# Editing a nanobody against a DUF4258 domain-containing protein

The target is a bacterial DUF4258 domain-containing protein: MIKPEELRKLCTDDTIYLTQHYLLRMRERGIKYQDIKTVLLNGDIIEQYEDDTPFPSCLVMGLTISGKFLHVVCGIGNGLIHVITAYYPSLDKFEDDYKTRKGR

The starting nanobody, numbered sequentially along its chain, is: QWQLVESGGGLVQAGGSLRLSCTASGFTVSDHDMGWYRQTAGNEREWVAFIFGYGGTAYADSVKGRFTISRDNAKNTVYLQMNSLKPEDTAVYYCATPISTADDDGSWGQGTPVTVSS

Folding the sequences together gives this model.
Amino acid sequence: MIKPEELRKLCTDDTIYLTQHYLLRMRERGIKYQDIKTVLLNGDIIEQYEDDTPFPSCLVMGLTISGKFLHVVCGIGNGLIHVITAYYPSLDKFEDDYKTRKGR
Amino acid sequence: QWQLVESGGGLVQAGGSLRLSCTASGFTVSDHDMGWYRQTAGNEREWVAFIFGYGGTAYADSVKGRFTISRDNAKNTVYLQMNSLKPEDTAVYYCATPISTADDDGSWGQGTPVTVSS
Repeated sequence: MIKPEELRKLCTDDTIYLTQHYLLRMRERGIKYQDIKTVLLNGDIIEQYEDDTPFPSCLVMGLTISGKFLHVVCGIGNGLIHVITAYYPSLDKFEDDYKTRKGR
Repeated sequence: QWQLVESGGGLVQAGGSLRLSCTASGFTVSDHDMGWYRQTAGNEREWVAFIFGYGGTAYADSVKGRFTISRDNAKNTVYLQMNSLKPEDTAVYYCATPISTADDDGSWGQGTPVTVSS
């Protein structure tokens, strides 16, 4: 189970890792690295994925610098935050708070 | 199209060694995290090892100290060196790009079978 203090400790430019492939995917989505970092630093862990490999992961929800809700999925391992994905959440799958999954 | 081709599997005595290879086409392996998985009949695929784009590695507890993942970027190839093999390592071994929980499609190879006889 990932704790918020673990994320905040590792939320630096030297300890946040994304693949080159995923950096390009984020640019296509209009998601900036600084927005991911802001969410990891200030956001709330809203789901835990204990069975993820190679490291357990979690879903973090927070606000971008411009005030939009952003979801960031990440794991902690090898002394780094491994950013797995990021996306603007949709009301198709989440309630109006963007934290609670809709029915079922 | 993205493709991954595994090779190097076979029959080996317990205590022996094998080196598996996974060659990628259509993408550059160092732009991704890359992994090895294995599967026995009737069971789900089990994660074995990862090599990250930055070169760090991670291993399942069952293989730590016996297996080593590595990468040759010039050949666009990922390797799994398997030493001190046990009968319980018998499986079909697959390489893959790690599967994102979002809309990234992972890519899997066809698998290479490994049999470790007692």

All structures and binding changes here are computed predictions, not experimental observations.

## Step 1: D33I and F52M

Q: Do D33I and F52M reduce the binder's affinity?

A: Yes, predicted affinity falls sharply. Binder D33 hydrogen-bonds to target Y17, while binder F52 rests against target P54, F55 and H82. Losing the carboxylate or the ring could matter, but the variant cannot be placed reliably. The starting design remains the reference, the best design so far.

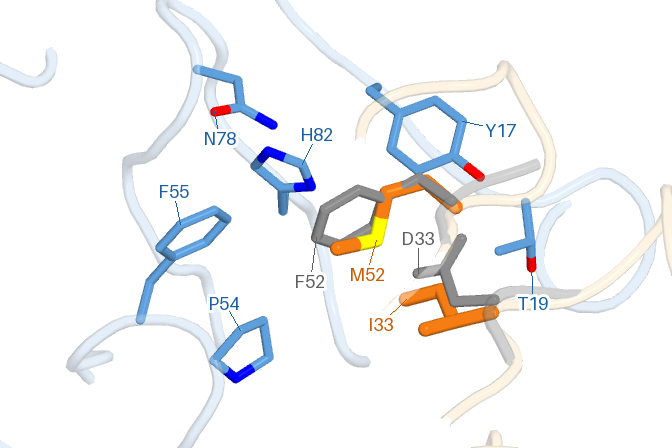
D33I and F52M overlaid on the reference pose near target Y17, P54, F55 and H82, with old side chains gray, new ones orange and target residues blue. The close-ups each come from a single predicted structure, whose polar contacts are dashed; the text counts only contacts that most of the models share.

## Step 2: H32F

Q: Is H32F bad news for binding?

A: No, predicted binding is about the same. Both histidine and phenylalanine at this CDR1 position lean on target H21, suggesting that histidine's polar atoms add little. The reference keeps H32.

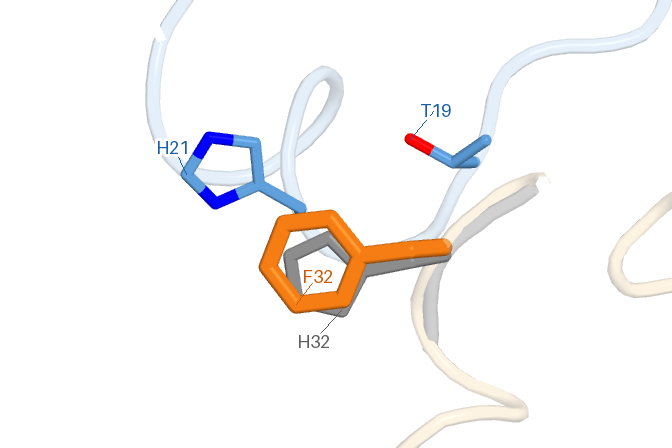
H32F beside target T19 and H21.

## Step 3: T101R and A102G

Q: Do T101R and A102G make the binder less effective?

A: No, it is predicted to bind better, and this becomes the reference. Neither original CDR3 residue holds a lasting contact. Now R101 lies against target Y49 and forms a salt bridge with target D52, while G102 grazes target T85. Arginine's reach and charge offer a plausible explanation, though the edits are not tested separately.

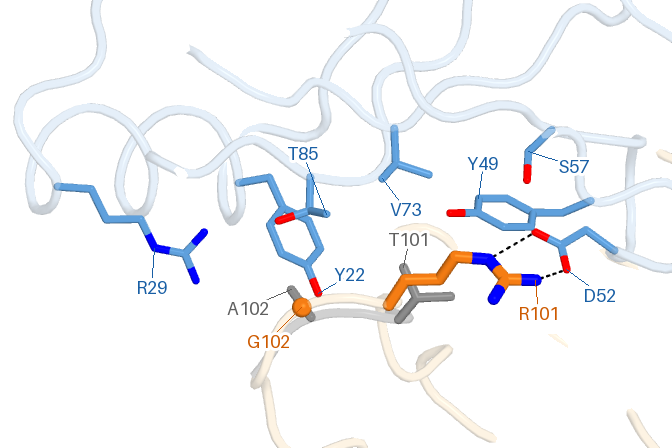
T101R and A102G near target Y49, D52 and T85.

## Step 4: G53E and Y54F

Q: What is the impact of G53E and Y54F on binding strength?

A: Predicted strength drops steeply, so both are discarded. In the reference's CDR2, the G53 backbone hydrogen-bonds to target Y17, and Y54 nestles against target Y17, L80 and H82 while hydrogen-bonding to target N78. Glutamate may crowd the loop, and phenylalanine lacks tyrosine's hydroxyl, but there is no dependable pose to check either idea.

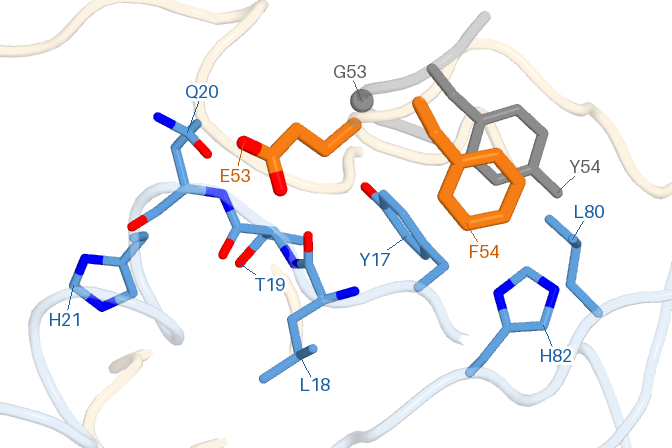
G53E and Y54F overlaid on the reference pose near target Y17, L80 and H82.

## Step 5: A58L and D103Y

Q: What do A58L and D103Y do to binding?

A: They impair predicted binding, and the reference stands. Binder D103 forms a salt bridge with target R29, whereas tyrosine only brushes target R29, T85 and Y87. Binder position 58 shifts from target F55 to P54. The binder also loses F52's contact with target Y17 and T57's backbone hydrogen bond to target N78, so the cost may be spread across both loops.

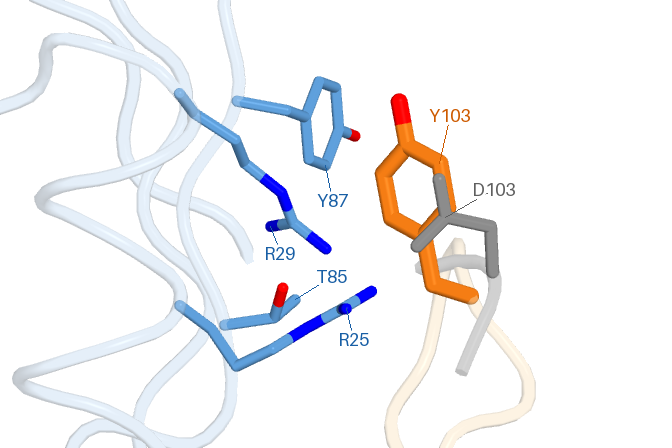
D103Y near target R29, T85 and Y87.

## Step 6: F52Y and S100Y

Q: Do F52Y and S100Y lower affinity for the target?

A: Yes, computed affinity is far lower, and neither is kept. Binder F52 sits among target Y17, P54, F55 and H82, and binder S100 hydrogen-bonds to target Y22. An added hydroxyl at 52 or a bulky ring at 100 may not fit, though the variant's placement is too uncertain to tell.

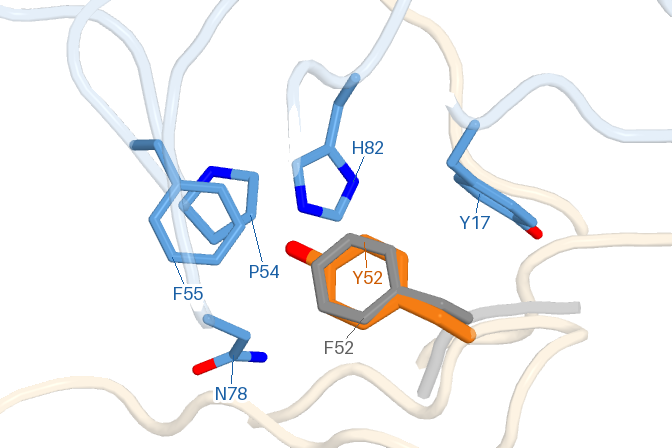
F52Y among target Y17, P54, F55 and H82.

## Step 7: G53A and G102P

Q: Are G53A and G102P bad news for the binder?

A: Yes, modelled binding weakens, so both glycines stay. Binder A53 retains the backbone hydrogen bond to target Y17, and P102 settles against target T85. However, binder D31 loses its contact with target Q20 and its backbone hydrogen bond to target H21. Replacing a flexible glycine may shift the binder enough to loosen CDR1.

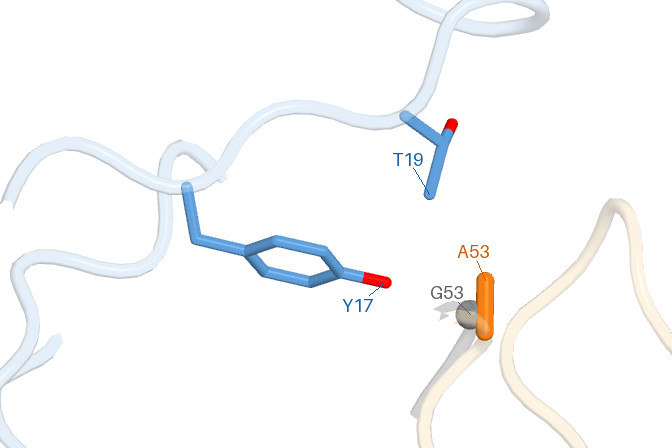
G53A beside target Y17 and T19.

## Step 8: F52K and G56E

Q: Do F52K and G56E render the binder less effective?

A: Yes, it is predicted to be far less effective, and the reference is unchanged. Lysine puts a charge where F52 meets a cluster of target rings, probably a poor trade. Binder G56 only skims target N78. With no trustworthy bound structure, each edit's share is unclear.

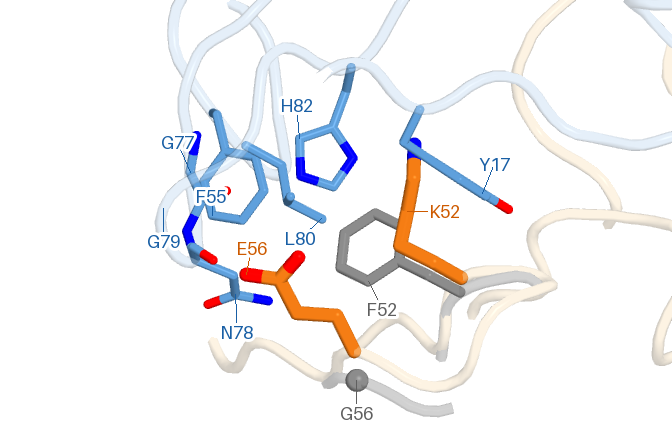
F52K and G56E overlaid on the reference pose near target Y17, F55, N78 and H82.

## Step 9: P98K and I99V

Q: How do P98K and I99V affect binding strength?

A: Predicted strength increases, and both join the reference. Binder position 98 exchanges a faint contact with target Y22 for faint ones with target T53, P54 and I84. V99 grazes target T53, where I99 has no stable partner. Such light contacts do not explain the gain; removing proline may let CDR3 settle differently.

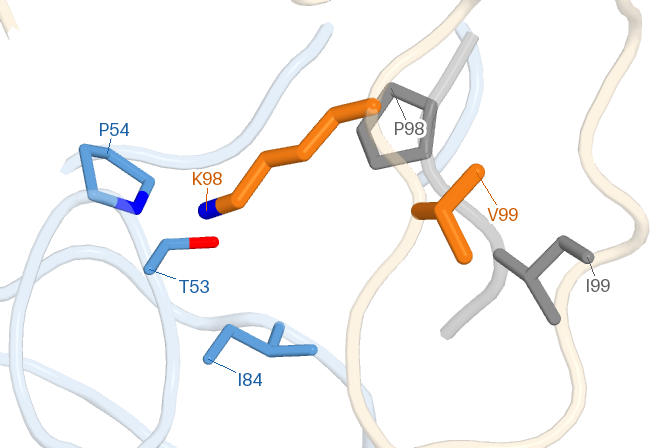
P98K and I99V near target T53, P54 and I84.

## Step 10: F52V and K98I

Q: What happens to binding with F52V and K98I?

A: Predicted binding is badly impaired, and both are dropped. No convincing pose emerges. Valine is probably too short to replace binder F52 against target Y17, P54, F55 and H82. Binder K98 touches the target only lightly, but its replacement may contribute too.

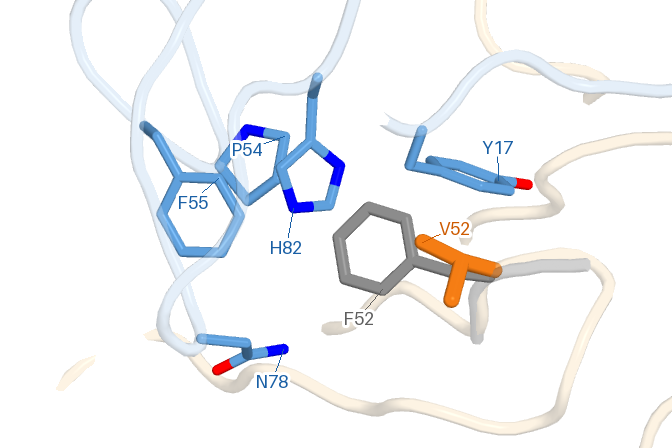
F52V overlaid on the reference pose near target Y17, P54, F55 and H82.

## Step 11: F50V

Q: Does F50V reduce the binder's affinity?

A: No, predicted affinity increases, and V50 enters the reference. Both side chains at this CDR2 position rest on target P54, so the contacts alone do not explain it. Perhaps the smaller valine preserves the nonpolar contact with less crowding.

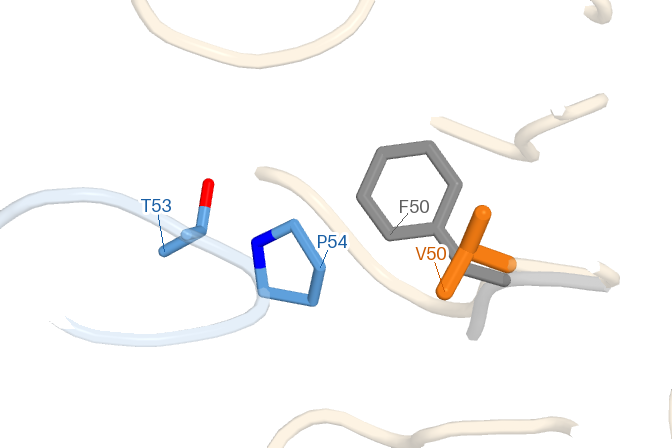
F50V beside target T53 and P54.

## Step 12: Y54S

Q: Is Y54S bad news for binding?

A: Yes, predicted binding is far weaker, so Y54 stays. Serine still touches target Y17 but gives up the packing against target L80 and H82 and the hydrogen bonds to target N78 and H82. This single edit suggests that the site needs tyrosine's combination of a broad ring and a polar tip.

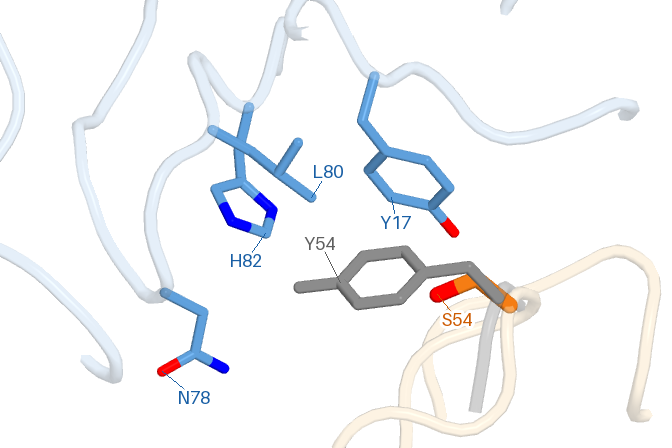
Y54S near target Y17, N78, L80 and H82.

## Step 13: R101L

Q: Does R101L make the binder less effective?

A: Yes, it is expected to bind less well, and arginine is retained. Binder R101 stretches along target Y49, D52 and V73 and pairs its charge with that aspartate. Leucine, shorter and neutral, manages only a glancing contact with target D52, so hydrophobicity alone seems insufficient.

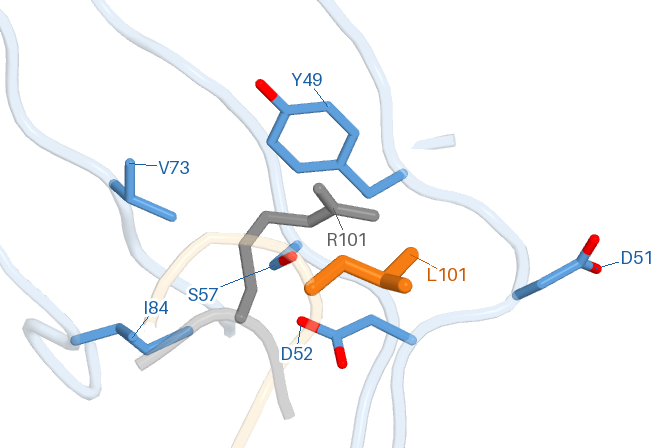
R101L near target Y49, D52 and V73.

## Step 14: H32L and R101W

Q: What is the impact of H32L and R101W on binding strength?

A: Computed strength decreases, and the reference holds. Binder L32 still meets target H21. W101 covers target Y49, V73, I84 and T85 but cannot form the salt bridge to target D52. Broader packing may not repay that loss, although H32L could also carry a cost.

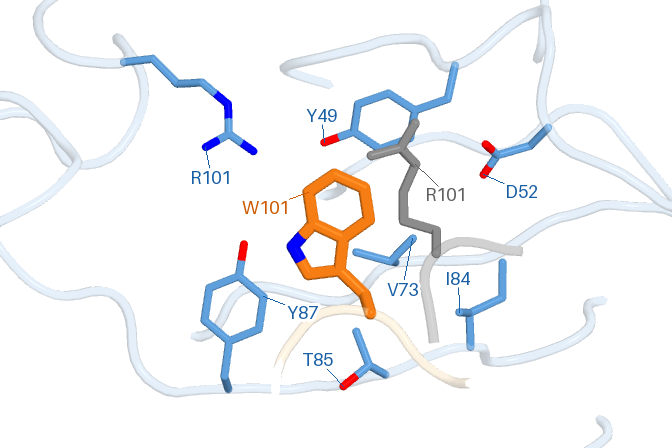
Binder edit R101W near target Y49, D52, V73, I84 and T85.

## Step 15: S100P and R101N

Q: What do S100P and R101N do to binding?

A: They weaken modelled binding and are set aside. In the reference, target D52 takes both a hydrogen bond from binder S100 and the salt bridge from R101. Proline instead leans on target I84, and asparagine makes only fleeting contacts. Losing both polar links is the likely cost.

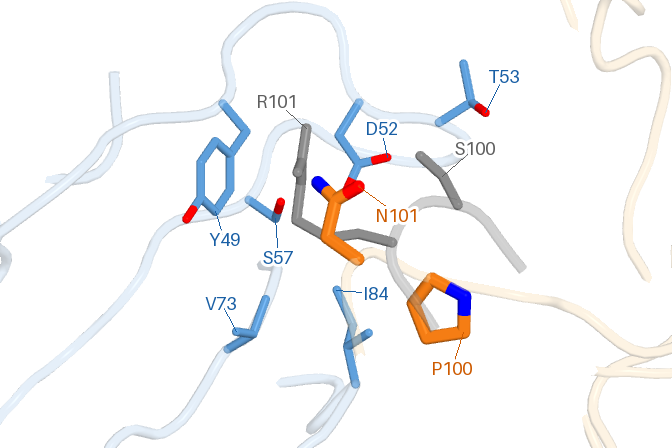
S100P and R101N near target Y49, D52 and I84.

## Step 16: Y54T and D103W

Q: Do Y54T and D103W lower the binder's affinity?

A: Yes, predicted affinity plunges, and neither carries forward. Like serine, threonine at 54 reaches only target Y17. Binder W103 spreads over target Y49, V73, I84, T85 and Y87 but forfeits the salt bridge to target R29 and hydrogen bond to target T85. Binder R101 gains a backbone hydrogen bond to target D52 while losing that salt bridge and its contact with target V73. Judging by Y54S, losing tyrosine could explain much of the drop.

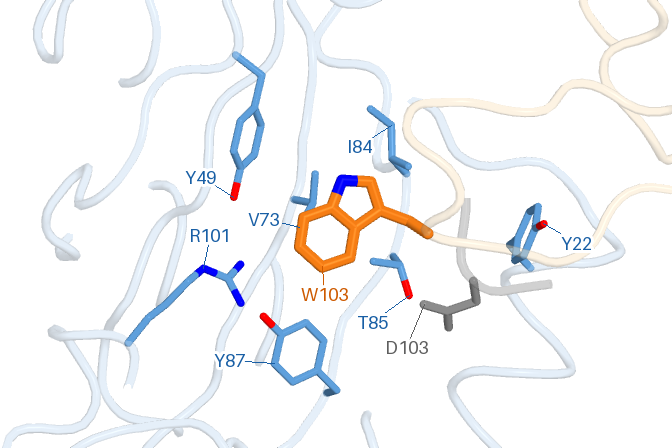
D103W near target Y49, V73, I84, T85 and Y87.

## Step 17: G53V and V99Y

Q: Are G53V and V99Y bad news for binding?

A: Yes, predicted binding declines, leaving the reference in place. Binder V53 keeps its backbone bond to target Y17 and adds contact with target T19, while Y99 finds no steady partner. As in step 7, binder D31 lets go of target Q20 and H21, hinting that a side chain at 53 displaces CDR1. Binder Y54 also loses its hydrogen bond to target H82.

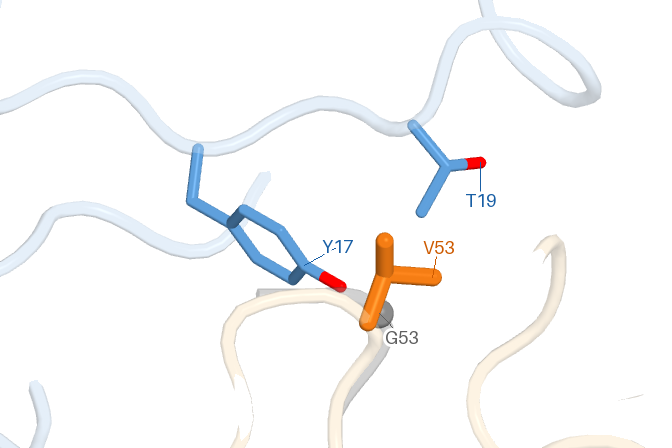
G53V beside target Y17 and T19.

## Step 18: D31G and G102A

Q: Do D31G and G102A render the binder less effective?

A: Yes, computed binding is weaker, and both are rejected. Binder G31 keeps the backbone hydrogen bond to target H21 but loses hold of target Q20. A102 takes over target V73 from binder R101. New contacts appear, including a salt bridge from R101 to target D51 and packing of binder D105 against target R25, but apparently do not compensate.

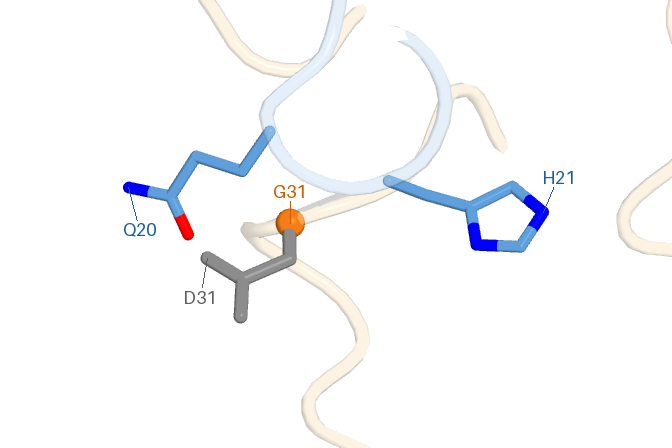
D31G beside target Q20 and H21.

## Step 19: R101E and D103N

Q: How do R101E and D103N affect binding strength?

A: Predicted strength decreases, so the reference stays. Binder E101 still touches target Y49 and D52, but now sets negative charge beside negative charge. N103 hydrogen-bonds to target Y22 in place of the links to target R29 and T85, and binder Y54 loses its hydrogen bond to target H82. The missing salt bridges plausibly drive the decline.

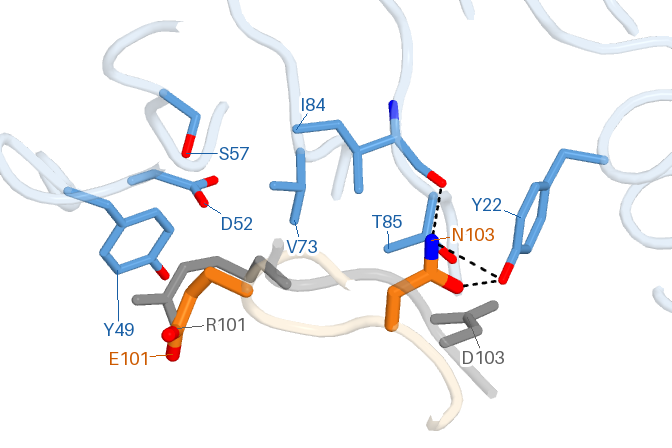
R101E and D103N near target Y22, Y49, D52 and T85.

## The resulting design

The best design is the reference from step 11, carrying F50V, P98K, I99V, T101R and A102G. It is predicted to bind far better than the starting nanobody, with a confidently modelled interface.

Its sequence is: QWQLVESGGGLVQAGGSLRLSCTASGFTVSDHDMGWYRQTAGNEREWVAVIFGYGGTAYADSVKGRFTISRDNAKNTVYLQMNSLKPEDTAVYYCATKVSRGDDDGSWGQGTPVTVSS

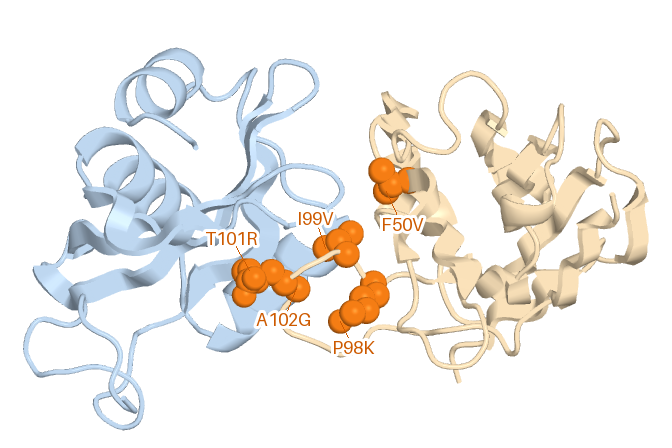
The whole final complex, with the target pale blue, the binder pale orange and side chains that differ from the start as orange spheres.

## What this target wants from a binder

In CDR2, the predictions favor phenylalanine at 52 against target Y17, P54, F55 and H82, and tyrosine at 54, which combines packing with hydrogen bonds to target N78 and H82. The case for Y54 includes a single edit; every F52 replacement fares far worse, but always alongside another change. At binder position 50, compact valine is preferred to phenylalanine.

In CDR3, they favor complementary charges: R101 facing target D52, supported by a hydrogen bond from S100, and D103 facing target R29. K98 and V99 help as a pair despite little direct contact. In CDR1, the favored design keeps D31 against target Q20 and H21 and D33 bonded to target Y17, while position 32 accepts histidine or phenylalanine.

The predictions argue against shrinking binder Y54 or trading the salt bridges for hydrophobic bulk. More tentatively, since the evidence comes from paired edits, they favor leaving glycine at binder positions 53 and 102, where added side chains accompany lost contacts elsewhere.